How does a small protein grip a surface where greasy side chains sit right beside charged ones? That was the problem posed by this site on an HPt domain-containing protein from Sphingomonadaceae. Its helices and loops mix leucine, valine and aromatic rings with acids and arginines, and covering any of them means displacing water.

The target sequence: MNDPTPPYIPPRPYIPASLSEIYDLLGSMVLDAPTFIDQSGSFPDRNVESRFHQLAGGFELVKAKLGETRYASLVELAAQAKALFADDLEDTNGKTDQGRALLFEIEDIIQATRAERTKERLPDEEGNVTGD

The starting design, a 94-residue minibinder: SEEEDEALLERVADALVANKGKVVSLIEKLLSGEHAKRWKAAKTDKERGEVLSGLSDDDAWRVFVALAKNLGFDLSRVRQRKEAKELFKRVFSQ

Folding the sequences together gives this model.
């Protein structure tokens, strides 16, 4: 995995590395759907493609915590949501609401995984845990 | 530290108060199901506070963090996740 050497160097987005970071990313994505344009101007290339790249990268980083069944479900839900948002960038045909509903389903799976791991006293994120 | 985290959370709550009109519309996008229906129907700060009080601690935190990020704050290292409902009382229910 060599670094690229062309005149253009693409942005390197932040990739969430824990279940809680993924949950927080999903909240931001719900607010920024369907265009995912960064209102601050700090990430001018942010769009549907780059945000779902972040999300998919996050799923991969926590795959061991998810297990294969949940990982496959999340990948499928994310692909469906991405397609819906890409078909409704002006938020005019109802597909953005459908895509948000899929993001909520992804959140439910993340939270179910976190609840199971808390019950089993397994770590979820860096730093101190706030409960059992 | 806990004191630094608490001070940051207070600054976020102050920003939510200062931007309450925008915050109301952003929260509508963050909720689903029955909570979203109740939020859309709410007309007073008391009613809005009641909707947020009905969320789980995790769901309230998710809403708070998303709002904070929208307003330019970074809460990724904060560990007091149970405090969102109390902070929302300052924004909506006094």
């Amino acid at each position: 995995m060599n670094d690229p050497t062309p005149p253009y160097i693409p942005p390197r987005p932040y990739i969430p590395a824990s279940l809680s970071e993924i949950y927080d990313l999903l909240g931001s994505m719900v607010l920024d759907a369907p265009t995912f344009i960064d209102q601050s101007g700090s990430f001018p290339d942010r769009n549907v493609e780059s945000r779902f790249h972040q999300l998919a990268g996050g799923f991969e980083l926590v795959k061991a915590k998810l297990g294969e069944t949940r990982y496959a479900s999340l990948v499928e839900l994310a692909a469906q949501a991405k397609a819906l948002f890409a078909d409704d960038l002006e938020d005019t045909n109802g597909k953005t609401d459908q895509g948000r509903a899929l993001l909520f389903e992804i959140e439910d799976i993340i939270q179910a995984t976190r609840a199971e791991r808390t019950k089993e006293r397994l770590p979820d994120e860096e730093g101190n845990v706030t409960g059992d | 530290s806990e004191e630094e985290d608490e001070a940051l959370l207070e600054r976020v709550a102050d920003a939510l108060v200062a931007n309450k009109g925008k915050v109301v519309s952003l929260i509508e996008k963050l909720l689903s199901g029955e909570h979203a229906k109740r939020w859309k129907a709410a007309k007073t700060d008391k009613e809005r506070g009641e909707v947020l009080s009905g969320l789980s601690d995790d769901d309230a935190w998710r809403v708070f963090v998303a709002l904070a990020k929208n307003l330019g704050f970074d809460l990724s290292r904060v560990r007091q996740r149970k405090e969102a409902k109390e902070l929302f009382k300052r924004v909506f229910s006094q």

Every structure here was predicted, and every verdict on binding was computed from those models rather than measured.

At the start, the binder's first helix laid L26 and L30 against a patch formed by the target's G27, V30 and L31. Its fourth helix ran past target Y23, G27 and S28, and its loops approached target F104 and R114. Each trial made one replacement in the baseline, the best design up to that point.

Trial 1 made the replacement L30I in the binder's first helix, and it came out behind in the prediction. Leucine had nestled against target G27, V30 and L31, whereas the isoleucine variant could not be placed with confidence. Isoleucine is just as greasy but branches closer to the backbone, so shape probably mattered.

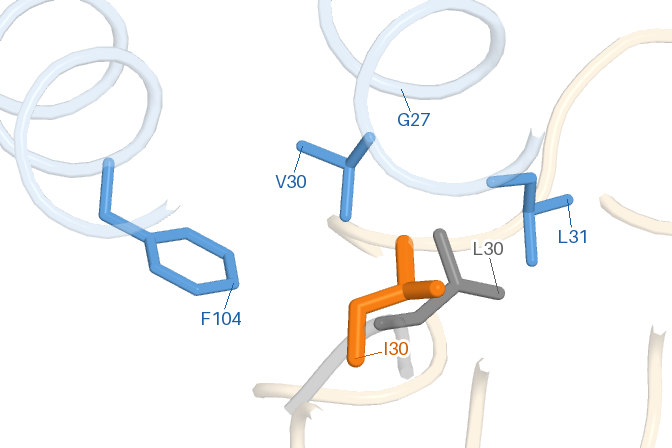
L30I beside target G27, V30, L31 and F104, with the old side chain in gray, the new one in orange and target residues in blue. Each close-up shows one of several predicted models, with close polar atoms joined by dashes; the text follows the consensus of the predictions, so the two can differ.

Trial 2 changed the neighboring position with K29H, leaving the design far less likely to bind, by the model. Lysine had only grazed target V30, L31, R100 and F104, yet with histidine there was no reliable docking arrangement. Such light contacts do not explain so large a loss.

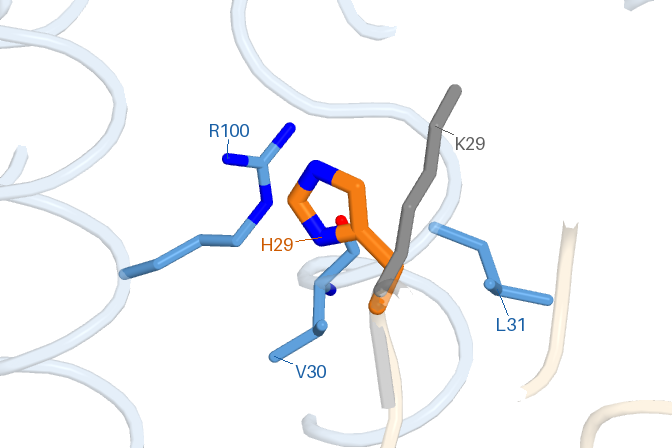
K29H laid onto the earlier design's pose, near target V30, L31 and R100.

In trial 3, K29D was predicted to bind much more weakly. An acid might seem a natural partner for target R100, but the binder's placement again became uncertain. Both histidine and aspartate lack lysine's long, flexible stem and are less comfortable in a helix, which may be the common cause.

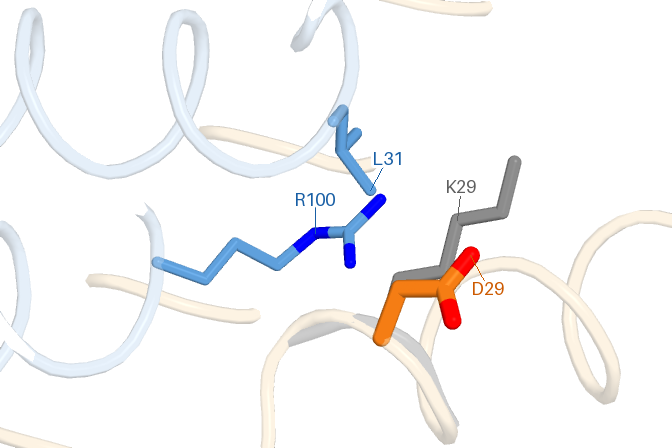
K29D laid onto the earlier design's pose, near target L31 and R100.

Trial 4, S32R in a binder loop, came out far ahead in the prediction. Serine had rested against target F104; arginine kept that contact and formed a salt bridge, a pairing of opposite charges, with target D108. Elsewhere, binder W61 gained a hydrogen bond to target D24, while binder D74 and S76 settled against target F43 and Y14, respectively. The benefit may therefore have come from better seating overall as well as the new bridge. S32R joined the baseline.

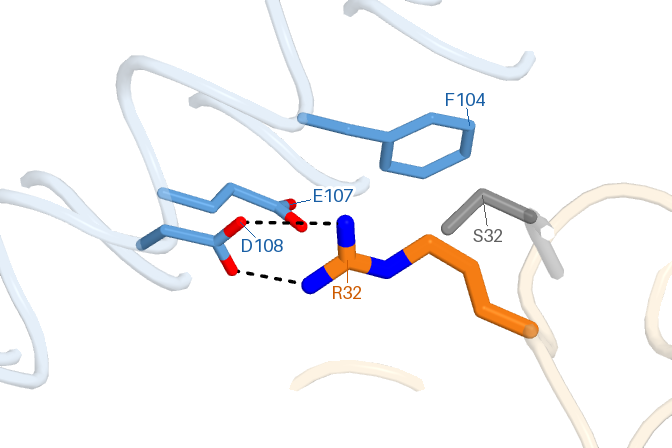
S32R with target F104, E107 and D108.

With R62I in the fourth helix, trial 5 gave much weaker predicted binding. Arginine had done two jobs, lying along target Y23 and G27 while pairing its charge with E107. Isoleucine managed only the first. The binder shifted, and although its R32 found a hydrogen bond to the backbone of target F104, its loop lost contact with target F43 and Y14. The salt bridge had likely helped hold the binder in register.

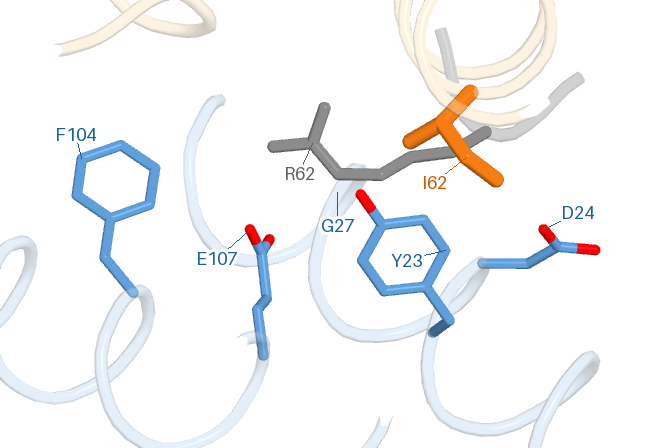
R62I among target Y23, D24, G27, F104 and E107.

Trial 6 tried L26V in the first helix and fell far behind in the prediction. Both side chains touched target L31, and binder N70 even picked up a contact there, so the contacts leave the drop unexplained. Valine, shorter and less suited to helices, may have supported this patch less well.

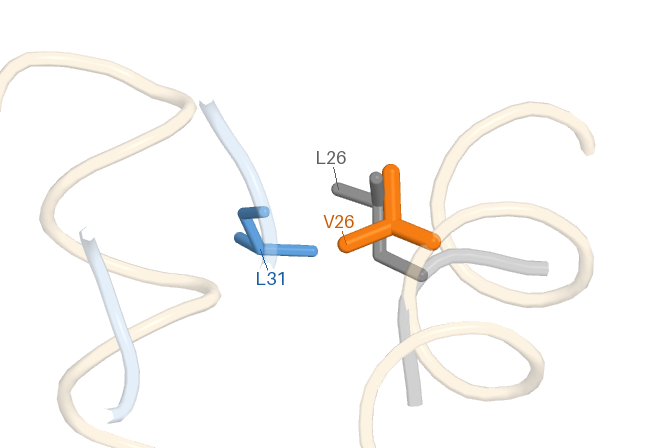
L26V next to target L31.

L30Y, in trial 7, was much less likely to bind, by the model. Leucine's fit against target G27, V30 and L31 gave way to a complex with no dependable geometry. A rigid ring with a polar tip was plausibly too much for that space.

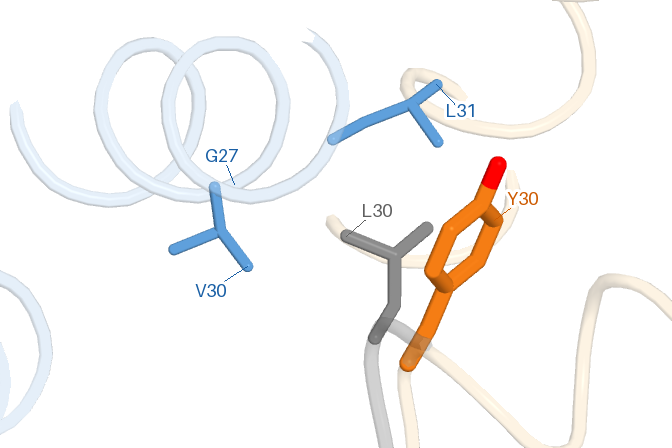
L30Y facing target G27, V30 and L31.

Trial 8 tested L30M, which was predicted to bind more weakly. Methionine still reached target G27 and L31 but missed V30, and binder R77 came away from target Y14. Together with isoleucine and tyrosine, this suggested that the patch favored leucine's particular outline over hydrophobicity in general.

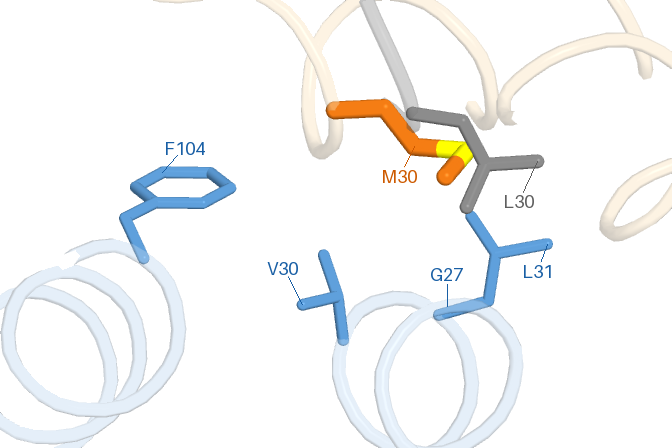
L30M with target G27, V30, L31 and F104.

Trial 9 put R77I into the loop after the fourth helix, and the prediction was essentially unchanged. Arginine had leaned on target Y14, while isoleucine found no lasting partner. That arginine contact was apparently worth little, and the baseline stayed as it was.

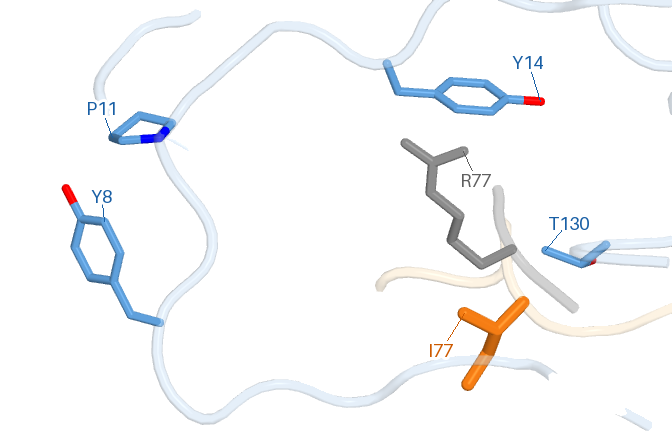
R77I near target Y8, P11, Y14 and T130.

Trial 10 reversed a charge with R62D and landed far behind in the prediction. In place of arginine's contacts with target Y23, G27 and E107, the model offered no convincing arrangement. Aspartate is short and would be expected to repel E107. As with isoleucine, losing the long, positive side chain appeared costly.

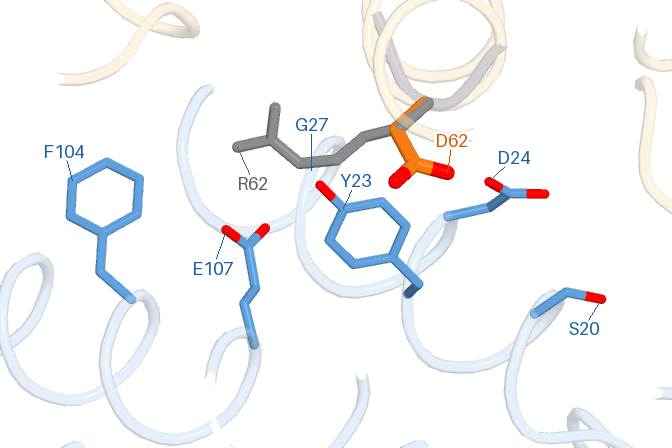
R62D laid onto the earlier design's pose, among target S20, Y23, D24, G27, F104 and E107.

In trial 11, R77Y was predicted to bind more tightly. Where arginine had touched target Y14, tyrosine lay against target Y8 and P10. Aromatic rings often sit well on prolines and on other rings, offering a flat face that isoleucine could not supply. R77Y was carried forward alongside S32R.

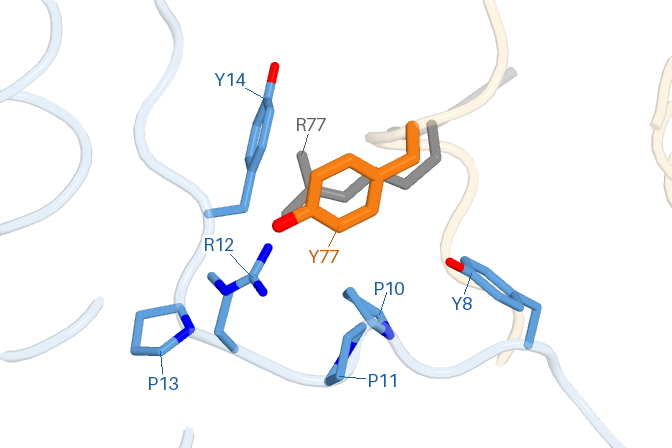
R77Y with target Y8, P10, P11, R12, P13 and Y14.

Trial 12 brought K69D to the fourth helix, making the design far more likely to bind, by the model. Lysine had held its positive charge close to target R51. Aspartate formed salt bridges with target R46 and R51 and rested on S28. Turning repulsion into attraction probably outweighed the nearness of an acid, target D32.

The binder also moved. Its G72 made a backbone hydrogen bond to target S42 and its R81 paired with target D24, while its A66 left target L31. The baseline now carried S32R, R77Y and K69D.

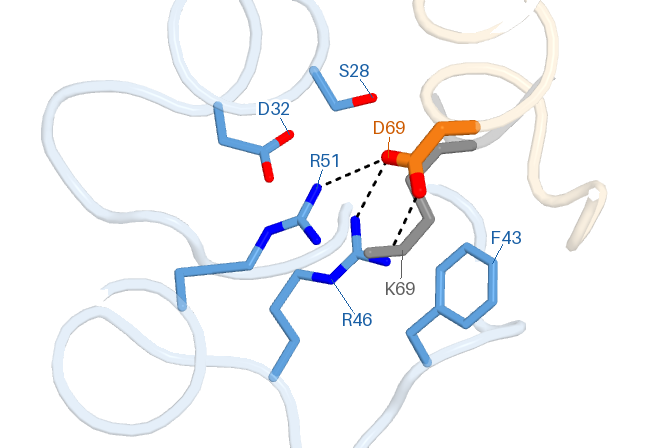
K69D among target S28, D32, F43, R46 and R51.

Trial 13, D59G in the fourth helix, ran about level with this baseline in the prediction and was not kept. Aspartate had made a hydrogen bond to target Y23, which glycine scarcely reached. A bond like this can add little when water is able to take its place.

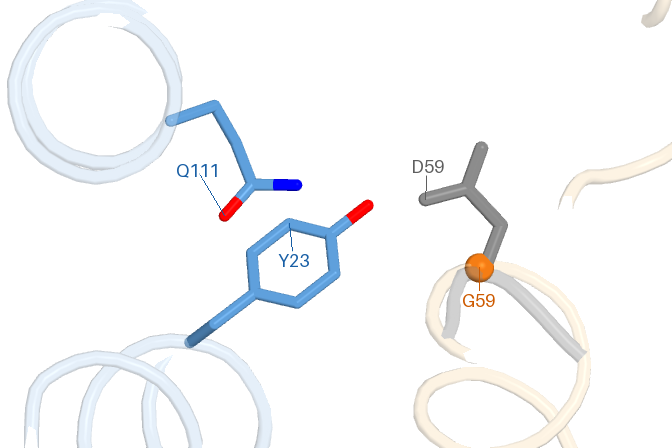
D59G beside target Y23 and Q111.

Y77H, in trial 14, made little difference to predicted binding. In the repositioned baseline, the binder's tyrosine lay against target Y14, and histidine held no consistent contact. Tyrosine's earlier advantage may have mattered less once the binder had moved, but it stayed in the baseline.

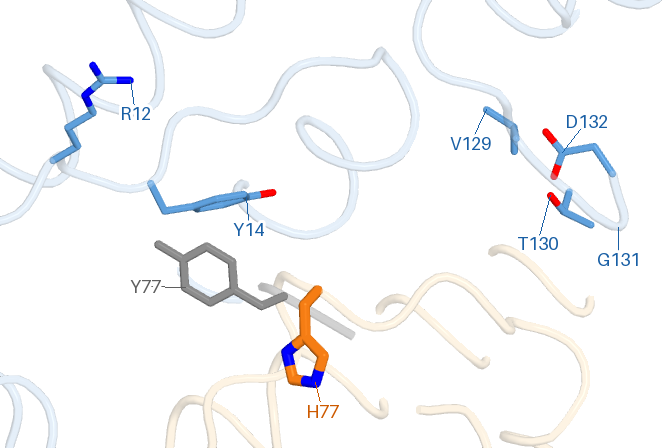
Y77H near target R12, Y14, V129, T130, G131 and D132.

Trial 15 made the loop replacement R81H, which was about as likely to bind as the baseline, by the model. Arginine's hydrogen bond to target S20 and salt bridge with D24 disappeared, with nothing steady in their place. Pinning down a flexible side chain may have cost about as much as those bonds returned. R81 remained.

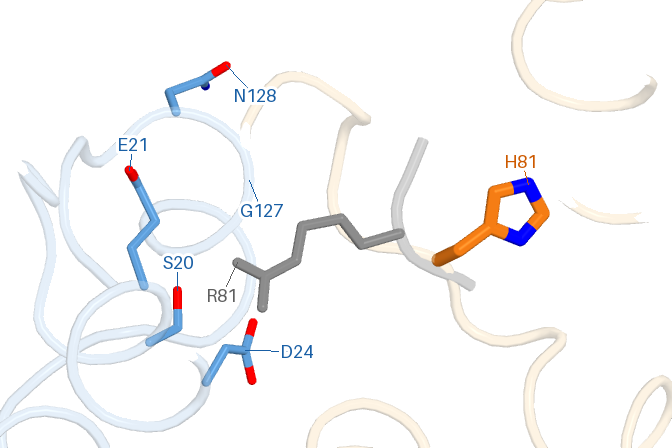
R81H with target S20, E21, D24, G127 and N128.

Trial 16 restored the starting residue with R32S, and the prediction hardly moved. Serine gave up both the contact with target F104 and the bridge to D108. Set against trial 4, this suggested that a residue's value depended on its surroundings: with binder D69 anchored, R32 may have become dispensable. The baseline kept arginine.

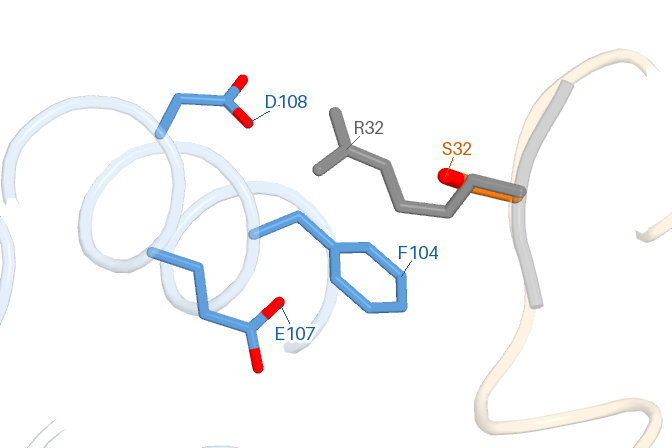
R32S with target F104, E107 and D108.

In trial 17, D58K in the fourth helix came out roughly even in the prediction and was not adopted. Aspartate had touched target Y23, hydrogen bonded to Q111 and paired with R114. Lysine lay against R114 despite their like charges, and binder R81 lost its bridge to target D24. However, binder K58 and D57 both gained backbone hydrogen bonds to target D132, which may have offset the losses.

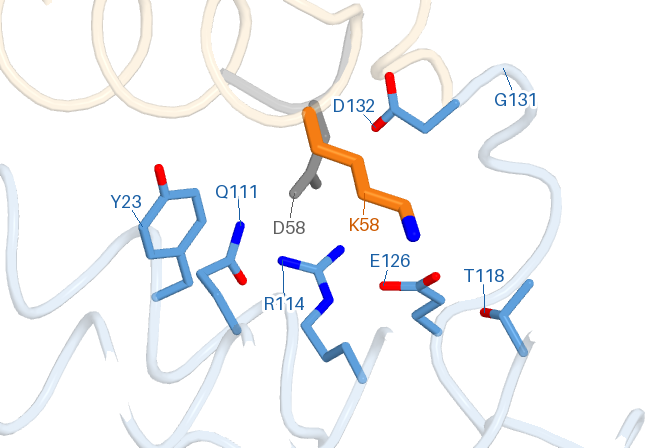
D58K among target Y23, Q111, R114, T118, E126, G131 and D132.

Trial 18 removed a loop hydroxyl with S76A, and predicted binding held steady. Alanine sat against target Y14 as serine had, implying that the hydroxyl was unnecessary. The bridge from binder R81 to target D24 again vanished without evident cost. Serine stayed in the baseline.

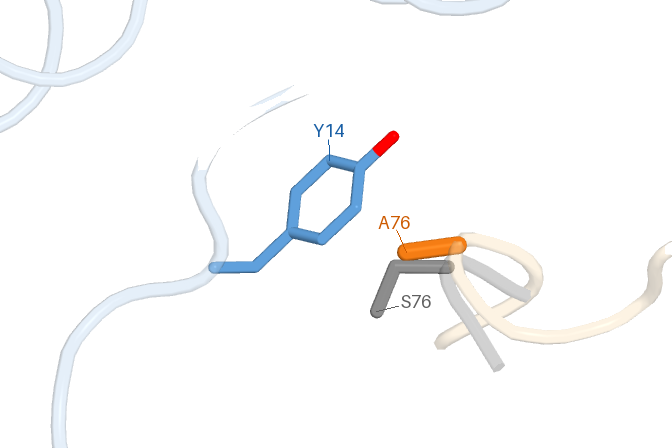
S76A next to target Y14.

Trial 19 tried V78I in the same loop, for a near tie in the prediction. Neither side chain made sustained contact with the target, so the extra carbon presumably had nothing to cover. Valine was retained.

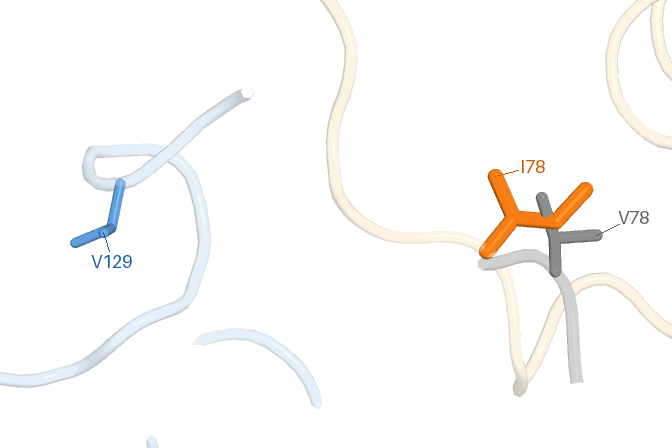
V78I near target V129.

The best design overall was the one from trial 12, carrying S32R, K69D and R77Y. It came out far ahead of the start in the prediction, and its interface was modelled with confidence.

Its sequence: SEEEDEALLERVADALVANKGKVVSLIEKLLRGEHAKRWKAAKTDKERGEVLSGLSDDDAWRVFVALADNLGFDLSYVRQRKEAKELFKRVFSQ

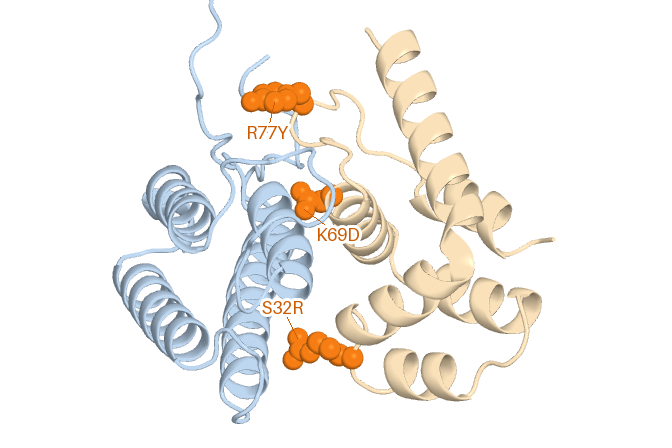
The whole final complex, with the target in pale blue, the binder in pale orange and the side chains that differ from the start as orange spheres.

For this target, the predictions favored a closely fitted hydrophobic center flanked by matched charges. At the center, they preferred leucine at binder positions 26 and 30, covering the target patch of G27, V30 and L31, with lysine alongside at 29. On one flank, binder position 62 called for arginine, long enough to lie on target Y23 and pair with E107. On the other, position 69 called for an acid facing target R46 and R51.

Arginine at binder position 32 and tyrosine at 77 each helped when introduced, though either could be replaced singly once D69 was present. Binder positions 58, 59, 76, 78 and 81 each tolerated the replacement tried, even where a hydrogen bond or salt bridge was lost. The choices to avoid, by these predictions, were reshaping the central leucines, putting histidine or aspartate at 29, removing the positive charge at 62, and pointing a lysine from 69 toward the target's arginines.